A largely helical surface that mixes acidic, hydroxyl-bearing and hydrophobic side chains poses a chemical problem: a binder must cover the nonpolar groups while compensating the polar ones for the water they lose. Here an antibody Fv was varied against such a site on human proactivator polypeptide. All structures and binding effects below were computed rather than measured, and remain predictions however plausible they seem.

Target sequence: AYVSDVYCEVCEFLVKEVTKLIDNNKTEKEILDAFDKMCSKLPKSLSEECQEVVDTYGSSILSILLEEVSPELVCSMLHLCSGTRHHHHHH

Starting Fv: VH: QVQLQQSGAELVKPGASVKLSCTPSGFTFTRYYIQWVKQRPEQGLEWIGRIFIYNGRTKYDPKFQGKATITADTSSNTAYLQLSSLTSEDTAVYYCASQLWGDLVGLFLAYWGQGTTVTVSS VL: DIEMTQSPSSLGVSVGEKVTMSCKSSQNLFFLYKNKYPLAWYQQKPGQSPKLLIYWASTRASGVPDRFTGTGSGTDFTLTISSVKAEDLAVYYCQQGVFPYITFGAGTKLELK

Co-folded model of the target and the binder:
């Protein structure tokens, strides 16, 4: 979908990065503090969108992953990706 | 209890500017948005934009670029909406609102201020 | 830009009647798990601030009576009041919340016949 493709890409990146930190036994505080740095790993063209997602959903991403929800579901649960981003787009 | 207290009514002349305030209370979080919504007399709701209180980042509806400026004072946790070059089209009630905290939704407006009436008259 | 179209613009009812009102988006709203769409309904009584009624298309906000039901999917959403009470006379607004923007419908006014 449309406008949300950029935000979906950003969200999937953030989920992957947070999962790595959880797997490395980082504390919640360390992970929350790392969000701004995660955005610097993305191309500059995505930097603003990344900061918006971090501001709005950063704590939610961490909380959902700590409740052991499958990483593949997080971004659709936050409404940043469609549940059918392959062929289920309608407009 | 979460509450959003807005500043009092404004009677202003065309061409002037006005600055409205919204002060949240009962919040235990430091990372949240304040959003601003316009409602002209007997008309619907229009989203103006929002500010993330923690870092001051804003997002605006393009229709309000140049008309509205949203700021915040972190020492008082107060958000502001400044409206410039006022015309009769700016006569409206202006609401501040905030999202449901701890909810996965993010962009639904669960808490609303009482509204500030701005009247632009010559 | 996602436009939200509400119908009817106003609706006359008697206390106790079942009422439905429509909200349609110009684009298909993608959904989350279990048909949770980025759509909300607000109730605004005369002289008052809007009040969140329904979010995720079908989830009632805290304190909202069971007679209010949100349904729908894709582009077509409905708010139903199963048995209208006098205190339900208000303007009802729908709102899409596809990040990062918010768009409201123009409202449906519910009034007594």
């Amino acid at each position: 979908a449309y406008v949300s493709d950029v935000y979906c890409e950003v969200c999937e990146f953030l989920v992957k990065e947070v999962t790595k930190l959880i797997d490395n036994n980082k504390t919640e505080k360390e992970i929350l503090d790392a969000f701004d740095k995660m955005c610097s790993k993305l191309p500059k063209s995505l930097s603003e969108e990344c900061q918006e997602v971090v501001d709005t959903y950063g704590s939610s991403i961490l909380s959902i992953l700590l409740e052991e929800v499958s990483p593949e579901l997080v971004c659709s649960m936050l409404h940043l990706c469609s549940g059918t981003r392959h062929h289920h787009h309608h407009h | 209890q979460v509450q959003l207290q807005q500043s009092g009514a404004e009677l202003v002349k065309p061409g002037a500017s006005v600055k409205l305030s919204c002060t949240p209370s009962g919040f235990t979080f430091t990372r949240y948005y304040i959003q601003w919504v316009k409602q002209r007399p007997e008309q619907g709701l229009e989203w103006i934009g929002r500010i993330f209180i923690y870092n001051g980042r804003t997002k605006y509806d393009p229709k309000f670029q140049g008309k509205a400026t949203i700021t915040a004072d972190t020492s008082s946790n107060t958000a502001y909406l400044q409206l410039s070059s006022l015309t009769s089209e700016d006569t409206a009630v202006y609401y501040c609102a905030s999202q449901l905290w701890g909810d996965l939704v993010g962009l639904f407006l669960a808490y609303w201020g009482q509204g500030t009436t701005v009247t632009v008259s010559s | 830009d996602i436009e939200m179209t509400q119908s009817p613009s106003s609706l006359g009812v008697s206390v106790g009647e079942k009422v439905t009102m429509s909200c349609k988006s110009s684009q298909n709203l993608f959904f989350l798990y279990k048909n949770k769409y980025p759509l909300a309904w607000y109730q605004q009584k005369p002289g008052q601030s809007p009040k969140l009624l329904i979010y995720w298309a079908s989830t009632r906000a805290s304190g909202v009576p069971d007679r209010f039901t949100g349904t729908g999917s894709g582009t077509d959403f409905t708010l139903t009041i199963s048995s209208v009470k006098a205190e339900d006379l208000a303007v009802y607004y729908c709102q899409q919340g596809v990040f990062p923007y918010i768009t409201f419908g123009a409202g449906t006014k519910l009034e007594l016949k």

Numbering is sequential along each chain. Binder residues are marked VH or VL, and unmarked residues belong to the target. Each candidate was compared with its parent sequence, the best design up to that point.

## Candidate 1

Combining VH Tyr33Arg, VH Leu104Ile and VL Phe31Tyr weakened the modelled interaction. Neither the starting Fv nor this variant, altered in CDR-H1, CDR-H3 and CDR-L1, could be placed reliably on the target, so contacts offered no explanation.

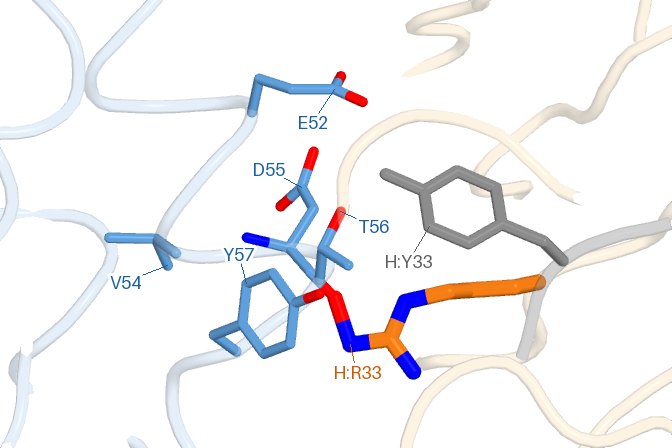
VH Tyr33Arg near Glu52, Asp55 and Thr56, with the old side chain gray, the new one orange and target residues blue. Throughout, dashed lines are the polar contacts of just the one model drawn; the text counts only contacts that most of the models share.

## Candidate 2

VL Leu32Gln in CDR-L1 and VL Phe99Pro in CDR-L3 were together predicted to be damaging. Both swaps reduced hydrophobic surface, but with the binding orientation still undefined, the cause remained unknown.

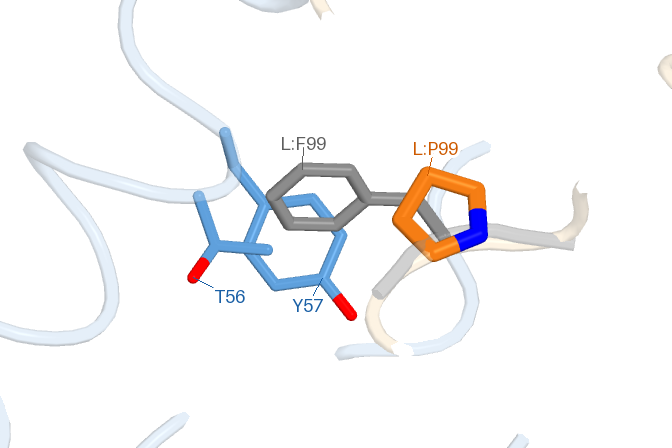
VL Phe99Pro near Thr56 and Tyr57, with the old binder laid onto the new pose.

## Candidate 3

With VH Tyr33His, VL Phe31Tyr and VL Phe99Glu, the modelled interaction got weaker. A new carboxylate in CDR-L3 might suit an acidic surface poorly, but no dependable complex was available to support that idea. The starting Fv remained the parent sequence.

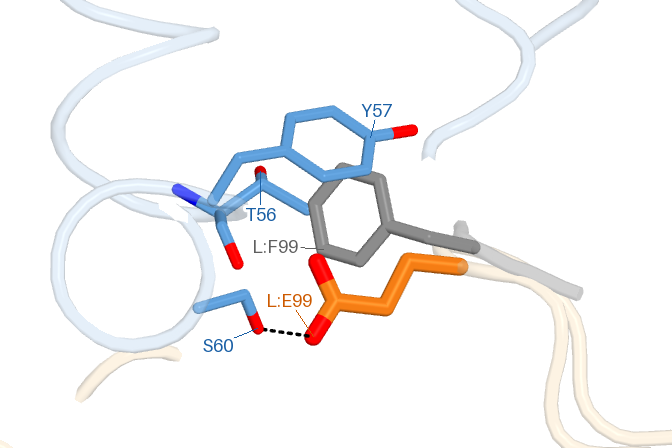
VL Phe99Glu near Thr56, Tyr57 and Ser60, with the old binder laid onto the new pose.

## Candidate 4

VL Leu29Phe, VL Gly97Phe and VL Phe99Ile were jointly predicted to be advantageous, and all were carried forward. A defined complex now emerged. In CDR-L3, VL Ile99 nestled among Tyr7, Glu52, Val53, Thr56, Tyr57 and Leu80, and VL Phe97 lay against Tyr57. VL Phe29 in CDR-L1 made no consistent contact. A branched aliphatic side chain plausibly suited this largely nonpolar patch, although no single swap could be credited.

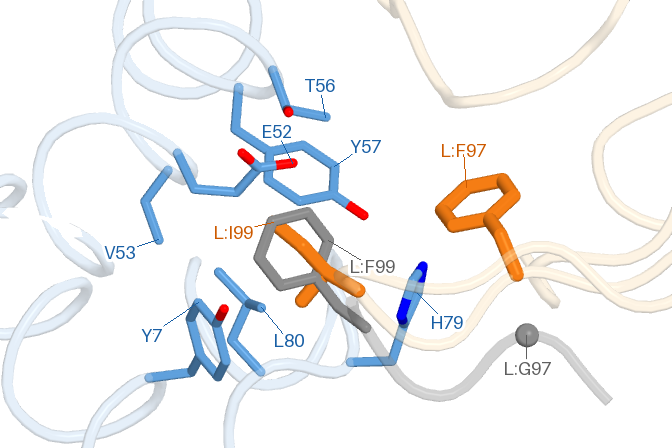
VL Phe99Ile and VL Gly97Phe with Tyr7, Val53, Tyr57 and Leu80.

## Candidate 5

VH Tyr33Val made the modelled interaction weaker. In the parent sequence, this CDR-H1 tyrosine rested against Asp55 and Thr56 and hydrogen-bonded to the latter. Valine has neither the reach nor the hydroxyl, which may explain why the variant had no reliable placement.

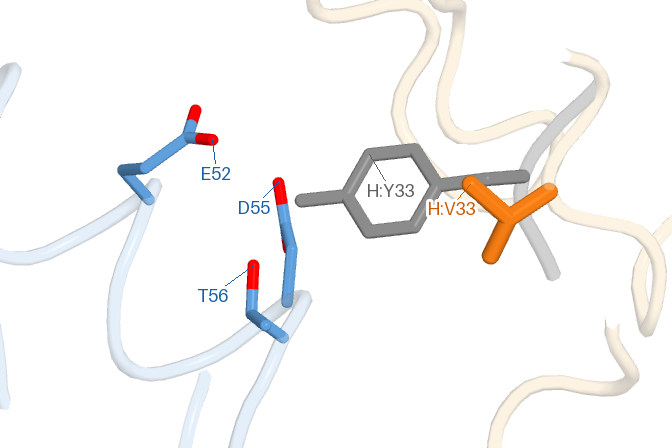
VH Tyr33Val near Glu52, Asp55 and Thr56, with the variant laid onto the earlier pose.

## Candidate 6

The pair VH Arg50Ile and VH Gly102Leu was predicted to be damaging. VH Arg50 in CDR-H2 had formed a salt bridge with Glu52, while VH Gly102 in CDR-H3 had grazed Ser59. The new complex was uncertain, and either lost charge pairing or added bulk could have contributed.

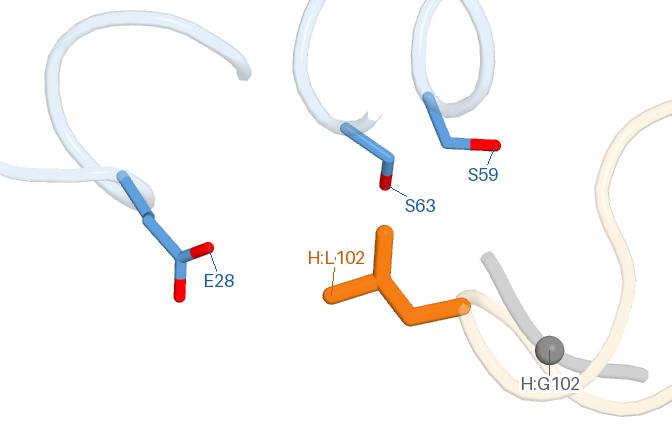
VH Gly102Leu near Glu28, Ser59 and Ser63.

## Candidate 7

On its own, VH Arg50Asn left the modelled interaction much weaker. Short, neutral asparagine could not reproduce the salt bridge to Glu52, and no clear binding mode remained. Together with candidate 6, this suggested that the arginine's charge or length mattered in this parent sequence.

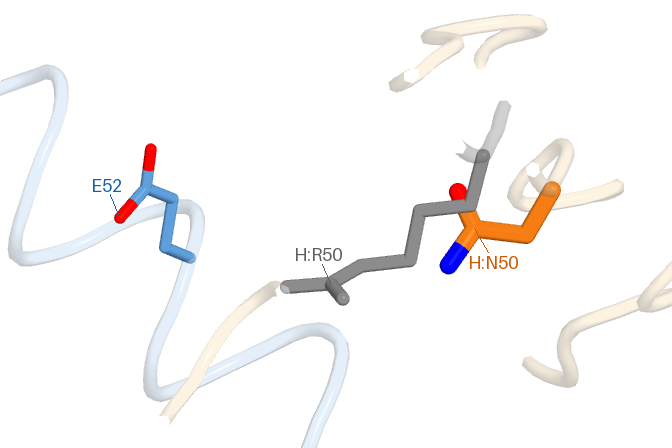
VH Arg50Asn beside Glu52.

## Candidate 8

VL Leu32Tyr with VL Pro100Glu was predicted to be severely damaging. VL Leu32 had only brushed Ser76, whereas VL Pro100 had sat against Tyr7. Glutamate may have loosened CDR-L3 and brought an unwelcome charge near Glu52, but the variant's geometry was unresolved and the swaps were not tested separately.

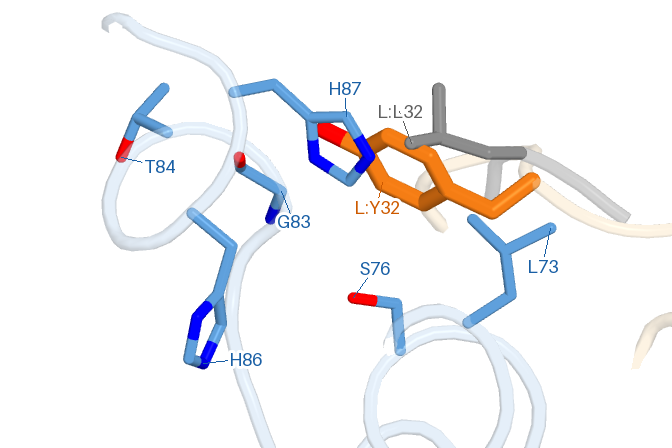
VL Leu32Tyr near Leu73, Ser76, Gly83 and Thr84.

## Candidate 9

VL Lys34Tyr strengthened the modelled interaction and entered the parent sequence. The CDR-L1 lysine had no stable partner, whereas the tyrosine hydrogen-bonded to Ser60. The Fv also shifted: VH Arg57 gained a salt bridge with Asp36, VH Lys59 met Glu52, and VH Val105 met Tyr57. Packing was lost between VH Tyr33 and both Asp55 and Thr56, and between VH Leu104 and Ile64. The benefit may therefore have reflected repositioning as well as the new bond.

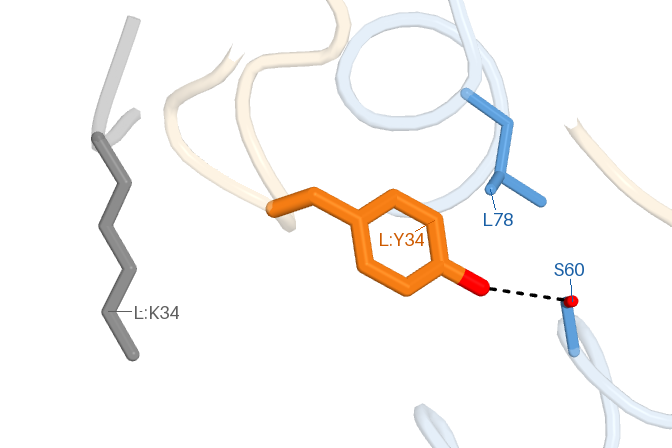
VL Lys34Tyr near Ser60 and Leu78, with the old binder laid onto the new pose.

## Candidate 10

After VL Ile99Pro, the modelled interaction was far weaker. Isoleucine had contacted Tyr7, Glu52, Val53 and Tyr57, and the proline variant could not be positioned with confidence. Proline probably covered less of this patch, and its ring may have distorted the CDR-L3 backbone.

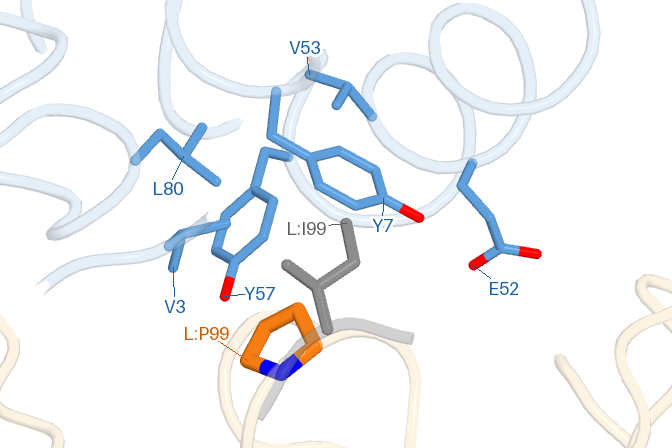
VL Ile99Pro near Tyr7, Glu52, Val53 and Tyr57, with the variant laid onto the earlier pose.

## Candidate 11

Two CDR-H3 swaps, VH Gln99Asp and VH Asp103Lys, were predicted to be advantageous together and were retained. VH position 99 had no persistent contact before or after. Unlike the unengaged aspartate it replaced, VH Lys103 lay along Ser60 and Ser63 and formed a main-chain hydrogen bond with the Ser60 backbone.

VH Leu104 gained packing against Tyr57 and Ser60, and VH Tyr54 a hydrogen bond to Asp33. Contacts from VH Val105 to Tyr57, VL Phe31 to His79 and VL Phe97 to Thr56 disappeared. Better seating of the loop was a plausible cause, since the lysine formed no salt bridge, but neither swap was isolated.

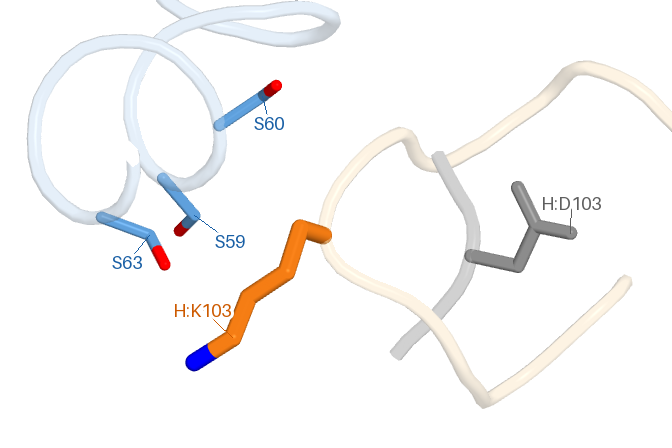
VH Asp103Lys near Ser59, Ser60 and Ser63, with the old binder laid onto the new pose.

## Candidate 12

The modelled interaction weakened with VH Asn55Thr in CDR-H2. Both residues hydrogen-bonded to Asp55, so the local contact did not explain the result. Elsewhere, the three contacts lost in candidate 11 returned, while VH Lys103 released Ser60 and Ser63. The branched threonine may have changed how the Fv sat.

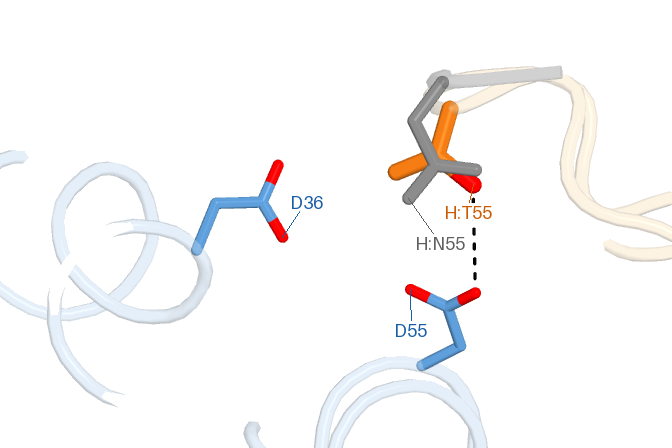
VH Asn55Thr beside Asp36 and Asp55.

## Candidate 13

VH Arg50Gly, VH Asn55Thr and VL Tyr33Leu were predicted to be highly damaging as a set. VL Tyr33 had covered Ile64 and Met77, hydrogen-bonded to Glu67 and paired its backbone with that of Met77. VH Asn55 had bonded to Asp55, while VH Arg50 by now only skimmed Thr56. Losing the tyrosine was plausibly costly, but three swaps and no trustworthy structure left the cause open.

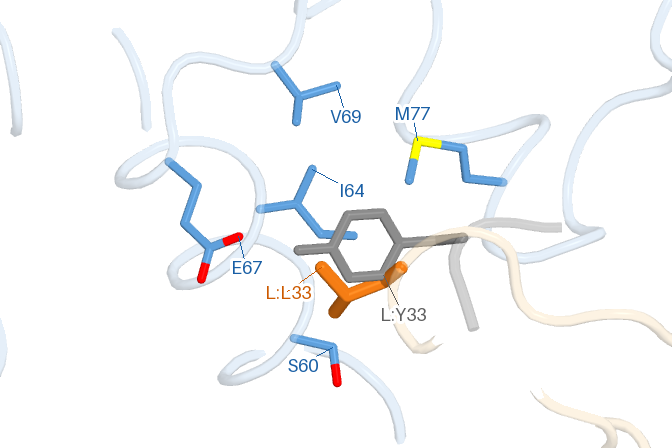
VL Tyr33Leu near Ile64, Glu67 and Met77.

## Candidate 14

Pairing VH Tyr33Phe with VH Asn55Thr gave a weaker modelled interaction. VH Phe33 leaned on Asp55 but lacked the tyrosine's hydrogen bond to Thr56. VH Thr55 lost the bond to Asp55, making only glancing contact with it and Asp36. A new salt bridge from VH Lys103 to Glu28 and packing of VL Phe97 against Thr56 apparently did not compensate.

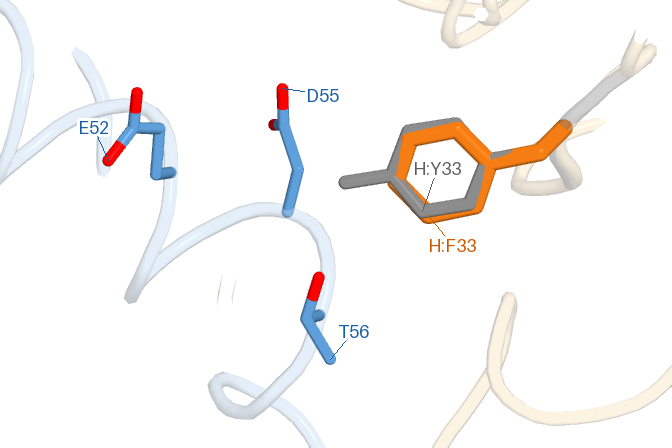
VH Tyr33Phe near Glu52, Asp55 and Thr56.

## Candidate 15

VH Tyr33Phe alone was predicted to be damaging. The ring contacted Asp55 and Thr56, and VL Phe97 also reached Thr56. However, two hydrogen bonds to Thr56 vanished, one from the deleted hydroxyl and one from the VH Val105 backbone. As with valine earlier, the result suggested that a purely nonpolar side chain was insufficient here.

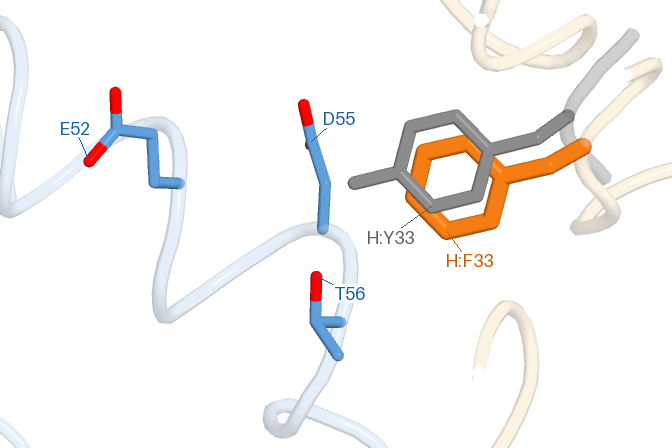
VH Tyr33Phe with Glu52, Asp55 and Thr56.

## Candidate 16

VH Phe52Met, VL Tyr33Asp and VL Tyr34Trp greatly weakened the modelled interaction. VH Met52 in CDR-H2 preserved packing against Asp55, but VL Asp33 gave up Ile64, Glu67 and Met77 for marginal contact with Leu73. VL Trp34 lay against Met77 instead of bonding to Ser60.

The Fv moved, gaining packing from VH Tyr33 and a backbone hydrogen bond between VL Lys36 and His79, but losing the links from VH Tyr54 to Asp33, VH Lys59 to Glu52 and the packing of VH Lys103 against Ser60. Aspartate seemed ill suited to a hydrophobic patch bordered by Glu67, though its share of the effect was unknown.

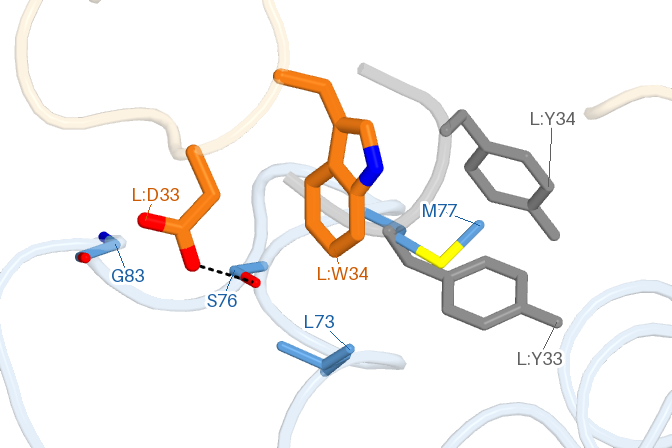
VL Tyr33Asp and VL Tyr34Trp near Leu73, Ser76 and Met77, with the old binder laid onto the new pose.

## Candidate 17

VH Ile53Leu together with VH Leu104Gly was predicted to be damaging. VH position 53 in CDR-H2 had no lasting contact in either form. VH Leu104 had covered Tyr57 and Ser60, whereas glycine scarcely reached Thr56, and neighbouring VH Lys103 lost its hold on Ser60 and Ser63. New packing by VH Tyr33, VH Val105 and VL Phe31 apparently could not offset a less engaged, probably more flexible CDR-H3.

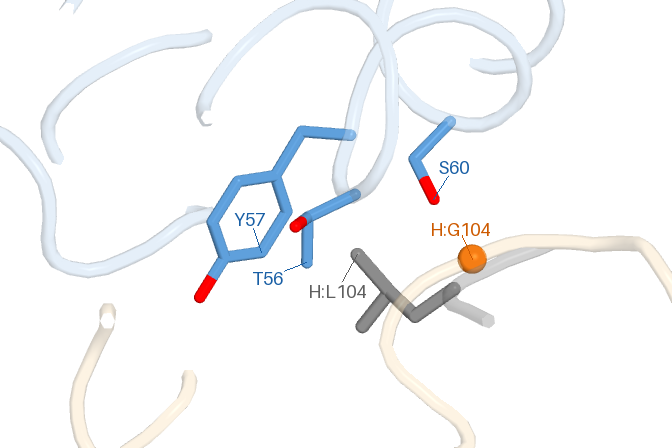
VH Leu104Gly near Thr56, Tyr57 and Ser60.

## Preferences of the site

Candidate 11 was the best design overall, with a far stronger modelled interaction than the starting Fv and a moderately confident interface. It carried VH Gln99Asp and VH Asp103Lys, together with the VL swaps Leu29Phe, Lys34Tyr, Gly97Phe and Phe99Ile.

Final Fv: VH: QVQLQQSGAELVKPGASVKLSCTPSGFTFTRYYIQWVKQRPEQGLEWIGRIFIYNGRTKYDPKFQGKATITADTSSNTAYLQLSSLTSEDTAVYYCASDLWGKLVGLFLAYWGQGTTVTVSS VL: DIEMTQSPSSLGVSVGEKVTMSCKSSQNFFFLYYNKYPLAWYQQKPGQSPKLLIYWASTRASGVPDRFTGTGSGTDFTLTISSVKAEDLAVYYCQQFVIPYITFGAGTKLELK

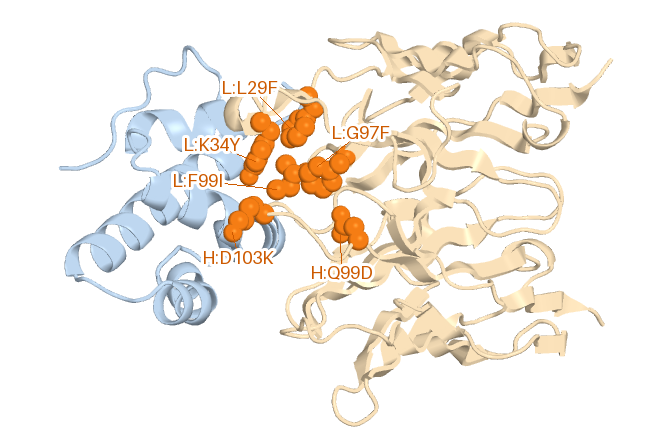
The final complex, with the target pale blue, the binder pale orange and side chains that differ from the start as orange spheres.

Over the nonpolar patches, the predictions favored a branched aliphatic residue at VL 99 against Tyr7, Val53, Tyr57 and Leu80, and a tyrosine at VL 33 spanning Ile64, Met77 and Glu67. VH Leu104 and VL Phe31 added cover over Tyr57, VL Phe29 met Val3 and His79, VL Leu32 met Met77, and VL Pro100 met Glu52. Of these positions, only VL 99 was tested alone.

At the polar groups, the predictions favored tyrosines at VH 33 and VL 34 for hydrogen bonds to Thr56 and Ser60, and asparagine at VH 55 facing Asp55. The preferred model also paired VH Arg57 with Asp36 and Asp55, and held CDR-H3 through backbone bonds from VH Lys103 and VH Val105.

The predictions argued against removing the VH Tyr33 hydroxyl, replacing VH Arg50 despite its faint final contact, or placing threonine at VH 55 or proline at VL 99. Less directly, combined swaps counted against glycine at VH 104, leucine or aspartate at VL 33, and glutamate at VL 99 or VL 100.